Nanobody variants against an HNH endonuclease

The nanobody covers a surface of the HNH endonuclease where a long loop, rich in proline at one end, lies beside helices bearing both charged and nonpolar side chains. All structures and binding effects described here are computed, not measured.

Target sequence: MARRHSKQDPYGDSHGEEEAPAPPPSCWLCGRATGKTIIWHHPVPKSRGGRDVVPMHAICQQTLTLNFTNSELQRHGMDVESLLANPNVRKFVDWVANKDPDFTATLARKKR

Starting nanobody sequence: EVQLVESGGGLVQPGGSLRLSCAASGFKFSLRLMSWVRQAPGKGLEWIGRILYGGNADYNPSLKSLVTISRDNSKNTLYLQMNSLRAEDTATYYCARVRPYFTPNYLGFDIWGQGTTVTVSS

Predicted starting complex, target first:
């Protein structure tokens, strides 16, 4: 993406950053703050040279496993927008939006 | 083309309220996390809050009592409601789109609006 088309580039590496608190760390999928348990997910498979990891809640990673095949995750799992386009994933994300960061539950396959 | 356009700024008296809007275009708004950031004259950026895809939000603790962030995904619009405004809330207010990757060294926004100016003065 174009790195900038805004005159606000100083925001990225400004010397004034001491006055701006950083956003709290968040889950890559759902956006909620991370909790005490963090799964470090590989969006790009290691076998393809991917070394990036992103933080996720365990339940959020579980919903990806329930809704996508391994092949789909290997090819499209780098793009959160593509994952959220799955209606079940979007429903899940909206469902956990008000849950505590360490919330867990057994996710039912299939019937829901 | 991706655009964020803020509006609703202006002059307001202390104790007053103001609602800012941010019109988004060129991307799937309902699939992105969004944020508000402000910059007072002569000062650095201050993060206000972040809103999730469906409308739940978290906030800078120092501003939490003053602000409410909301979104209307059907209108591709982000809102910032501010109440009980004081002179120290005078700033340019920016709408920003959260980057899809975590970037710990700065605010983590990939697209910014031009900003709208709020002046709180008696």

Numbering is sequential along each chain, not by antibody convention. Replacements are always in the binder, whose binding loops are CDR1, CDR2 and CDR3.

Trial 1. L to G at position 52 (CDR2), with R to A at position 97 (CDR3), ranks far worse than the start. Binder L52 rests against target G31 and A97, while binder R97 makes no consistent contact. The variant cannot be placed reliably. Glycine removes nonpolar packing, but either replacement could be responsible.

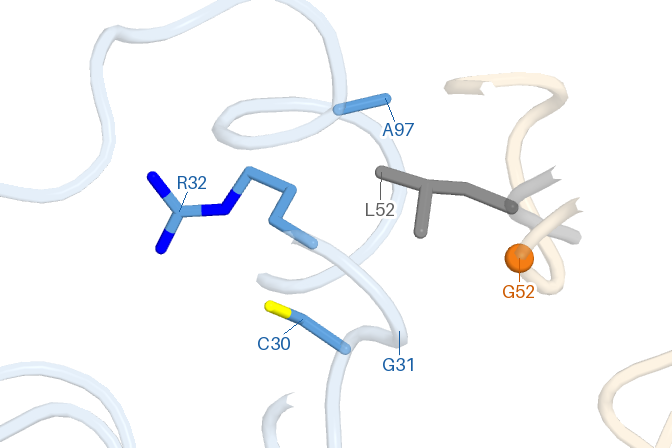
L to G at position 52, with the old side chain gray, the new residue orange, and target C30, G31, R32 and A97 blue. Dashes in these pictures mark polar contacts in a single prediction; the discussion ignores those that don't recur across predictions.

Trial 2. R to P at position 50 (CDR2), with F to S at position 102 (CDR3), is disfavored by the calculation. Binder R50 touches target P24 and hydrogen-bonds to its backbone, and binder F102 lies against target P25. The pose changes and neither new residue keeps a contact, which probably loosens the hold on these prolines.

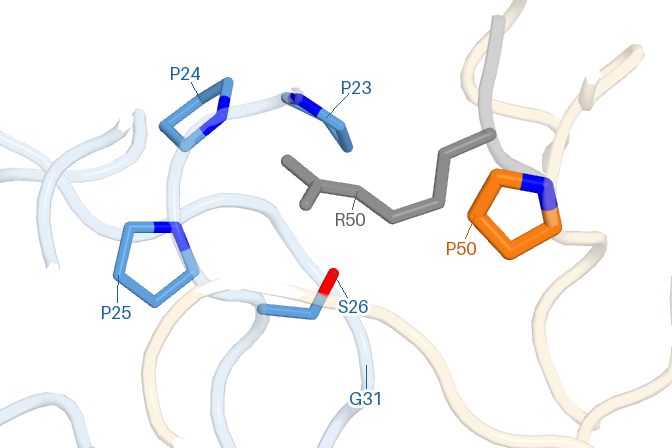
R to P at position 50, near target P23, P24 and P25.

Trial 3. R to S at position 50, with Y to F at position 53 (both CDR2), is predicted to weaken binding greatly. Binder Y53 nestles among target C30, L84 and V93 and hydrogen-bonds to the backbone of target L29. Phenylalanine lacks the necessary hydroxyl, and serine lacks arginine's reach. No dependable pose emerges.

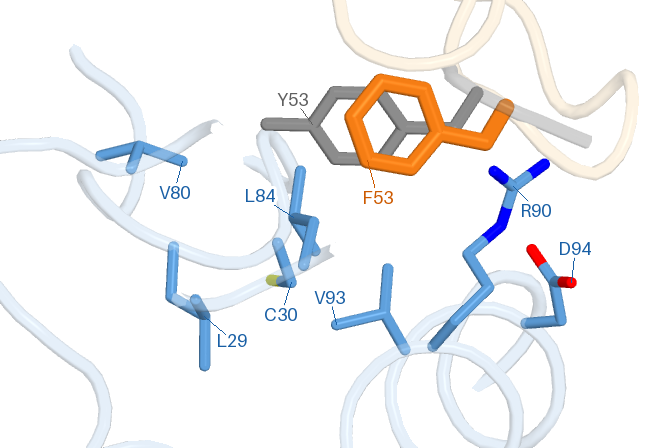
Y to F at position 53, overlaid on the earlier pose, near target L29, C30, L84 and V93.

Trial 4. T to P at position 103 (CDR3) leaves the ranking essentially unchanged. The binder shifts, but neither residue touches the target consistently. The start remains the best design so far.

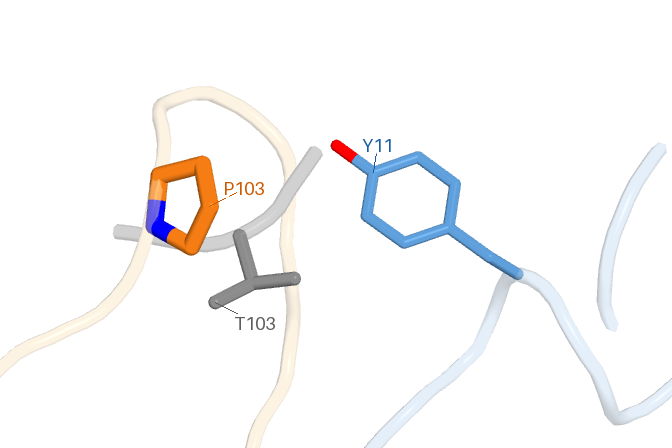
T to P at position 103, with target Y11.

Trial 5. L to F at position 52, with P to N at position 100 (CDR3), underperforms badly in silico. The new pose is uncertain. A ring may crowd the space leucine fills beside target G31, and losing proline may relax a backbone that hydrogen-bonds to target W28.

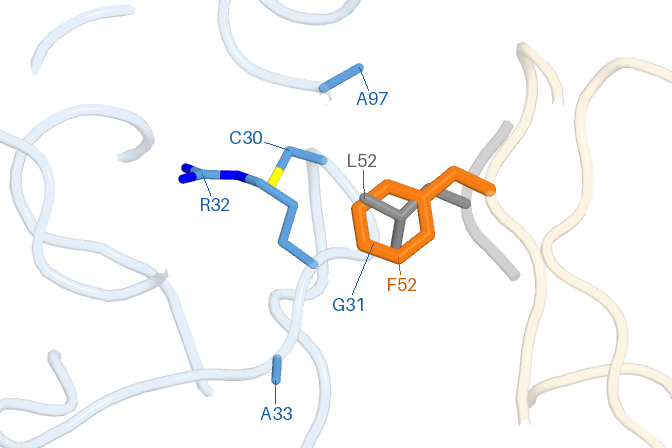
L to F at position 52, near target G31, R32 and A97.

Trial 6. L to I at position 33 (CDR1), with Y to F at position 53, ranks far worse. Binder L33 touches target G31, and isoleucine's branching may fit poorly there. The tyrosine hydroxyl is again missing, but with paired replacements and no reliable pose, the cause stays open.

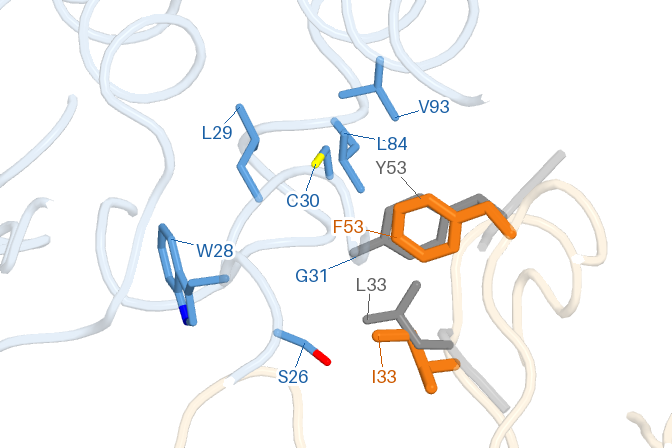
Y to F at position 53 and L to I at position 33, near target L29, C30 and G31.

Trial 7. D to E at position 58 (CDR2), with Y to G at position 101 (CDR3), is predicted to strengthen binding. Both old residues only graze the target. In a shifted pose, the longer E58 lies along target R32 and hydrogen-bonds to the backbone of target A33. Binder G101 takes over from P100 in making a backbone hydrogen bond to target W28, and binder R50 gains a bond to the backbone of target G31. Added reach and flexibility may both help, and both replacements are kept.

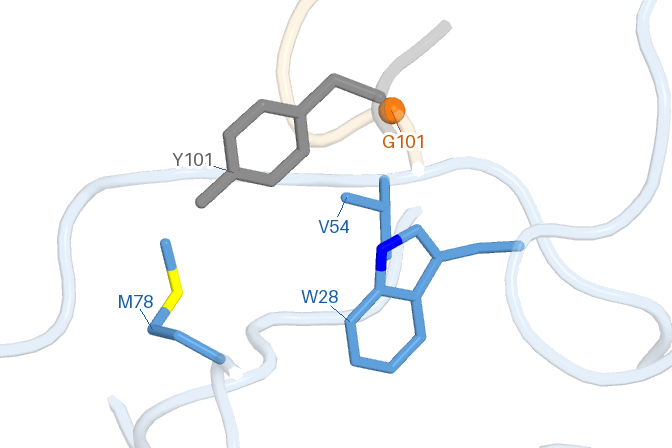
Y to G at position 101, near target W28, V54 and M78.

Trial 8. G to Y at position 54 (CDR2) is strongly disfavored against the new best design so far. Glycine merely brushes target R90 and D94, whereas tyrosine packs against both and hydrogen-bonds to R90. These added contacts do not explain the result. Binder R50 loses its bond to target G31, so the bulk may disturb CDR2.

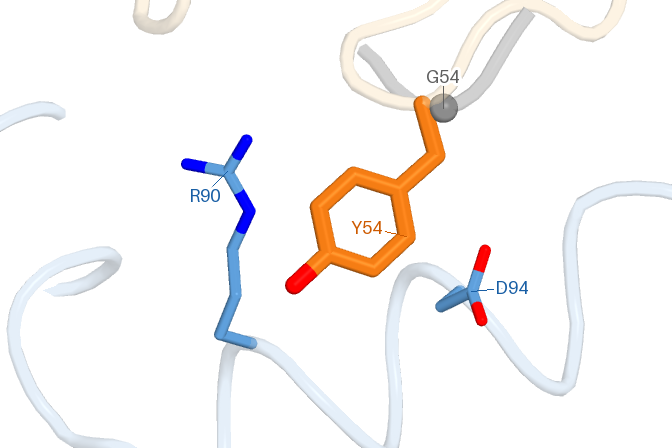
G to Y at position 54, near target R90 and D94.

Trial 9. L to N at position 31 (CDR1), with Y to Q at position 53, ranks far worse. Binder L31 leans on target E81, and Y53 supplies a ring to the target's nonpolar patch. The variant has no trustworthy pose, plausibly because polar amides substitute poorly for this packing.

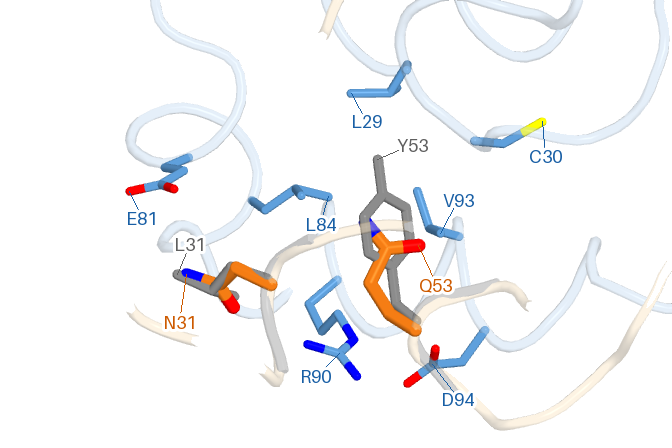
Y to Q at position 53 and L to N at position 31, overlaid on the earlier pose, near target E81, L84 and V93.

Trial 10. L to I at position 52 is predicted to weaken binding sharply. Leucine fits against target G31, R32 and A97, yet its isomer yields no convincing complex. Since this replacement stands alone, it suggests that shape matters here beyond nonpolar character.

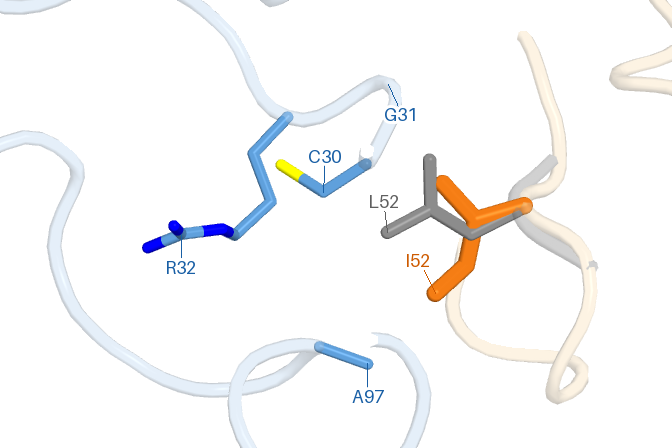
L to I at position 52, overlaid on the earlier pose, near target G31, R32 and A97.

Trial 11. R to K at position 32 (CDR1), with N to V at position 56 (CDR2), outperforms the best design so far in silico. Lysine preserves the salt bridge to target E81, while valine extends packing from target A97 to N98. As the pose adjusts, binder R50 and F109 settle against target P24 and P23, respectively. Both replacements carry forward, their separate contributions unknown.

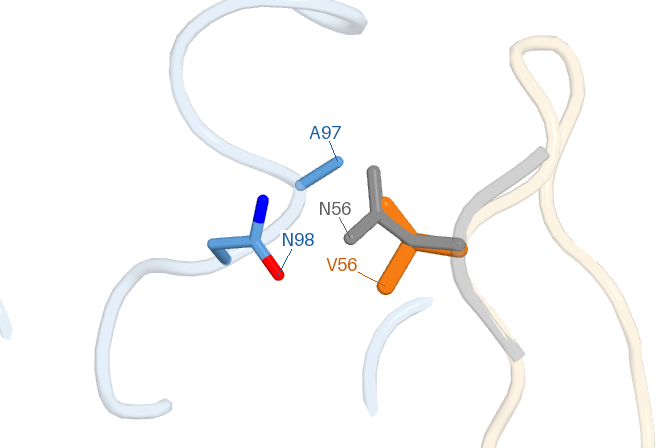
N to V at position 56, near target A97 and N98.

Trial 12. T to P at position 103 is favored by the calculation and is kept. Threonine only skims target P23, whereas proline sits against target P25. In the shifted pose, the backbones of binder G101 and F102 gain hydrogen bonds with target S26, although binder W47 and R50 release target P24. The same replacement is neutral in trial 4, so its benefit appears to depend on the intervening changes, perhaps the nearby glycine.

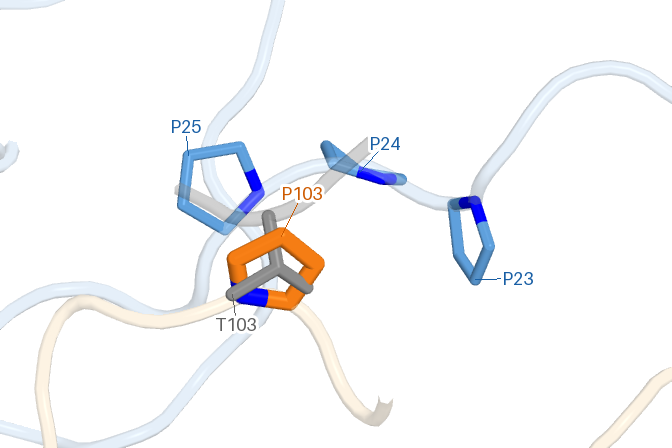
T to P at position 103, near target P23, P24 and P25.

Trial 13. S to D at position 30 (CDR1), with E to D at position 58, ranks about level and is not kept. Binder D30 adds a salt bridge to target R90, but the shorter D58 loses target R32 and A33, and binder K28 loses its salt bridge to target E81. Gains and losses may cancel.

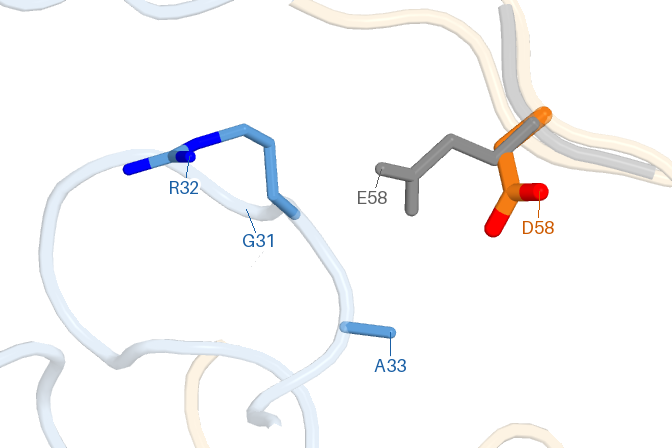
E to D at position 58, near target G31, R32 and A33.

Trial 14. L to G at position 31, with P to K at position 104 (CDR3), underperforms in silico. Glycine gives up packing against target E81, and lysine loses proline's contact with target P23. The binder moves, and its F102 loses the bonds to target S26. New contacts at target A22 and P24 apparently fail to compensate.

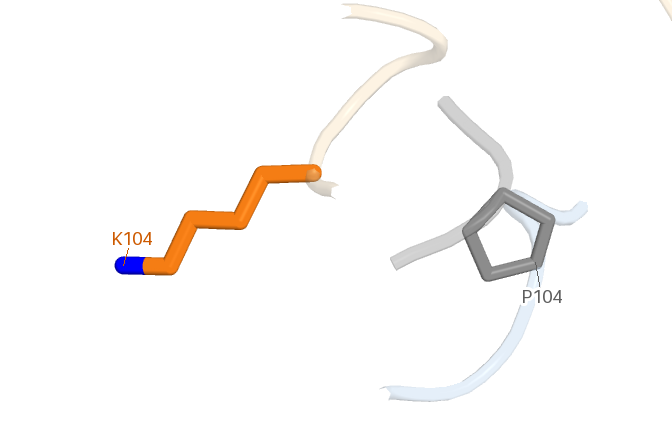
P to K at position 104, with the old binder overlaid on the new pose and no target residue close enough to draw.

Trial 15. S to A at position 30, with L to V at position 52, is heavily disfavored by the calculation. The binder's placement becomes uncertain. Its S30 bonds to target R90 through the backbone, which alanine retains, so the shorter valine is the likelier cause, though it is not tested alone.

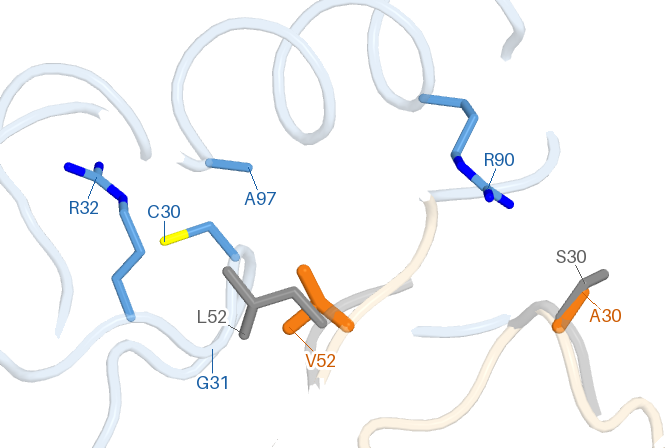
L to V at position 52 and S to A at position 30, overlaid on the earlier pose, near target G31, R90 and A97.

Trial 16. R to E at position 50, with G to N at position 101, ranks far worse. No reliable complex results. Glutamate cannot donate arginine's hydrogen bond to the backbone of target G31, and asparagine may resist the conformation glycine adopts against target S26.

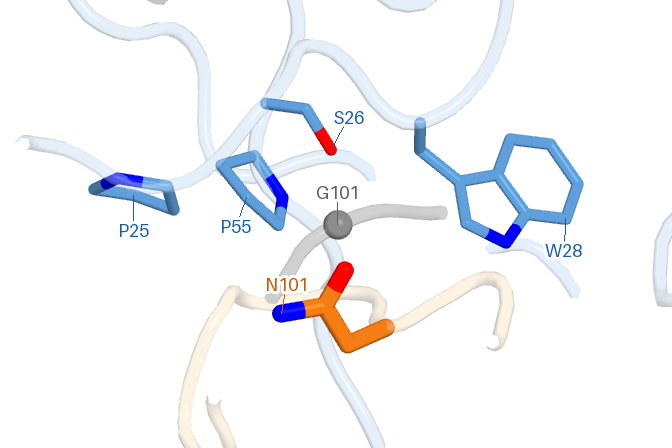
G to N at position 101, overlaid on the earlier pose, near target P25, S26 and W28.

The overall best design comes from trial 12 and ranks far better than the start, with a confidently predicted interface. It carries K32, V56, E58, G101 and P103.

Final sequence: EVQLVESGGGLVQPGGSLRLSCAASGFKFSLKLMSWVRQAPGKGLEWIGRILYGGVAEYNPSLKSLVTISRDNSKNTLYLQMNSLRAEDTATYYCARVRPGFPPNYLGFDIWGQGTTVTVSS

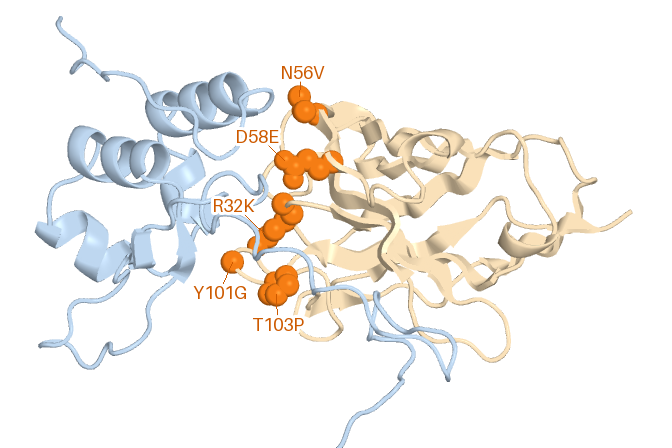
The final complex, with the target pale blue, the binder pale orange and side chains that differ from the start as orange spheres.

The predictions favor a binder anchored by CDR2: leucine at 52 against target G31 and A97, tyrosine at 53 offering both ring and hydroxyl, and arginine at 50 reaching the target backbone. Valine at 56 and glutamate at 58 extend this contact, although each arrives with a partner replacement. In CDR1, the favored design meets target E81 with lysines at 28 and 32 and leucine at 31. In CDR3, glycine at 101 and prolines at 103 and 104 fit along the target loop from P23 to S26.

The calculations argue most directly against isoleucine at binder position 52, where every alternative tried belongs to a far worse variant, and against a bulky ring at 54. Paired replacements also caution against losing binder R50 or Y53. Extra contacts alone do not guarantee stronger predicted binding.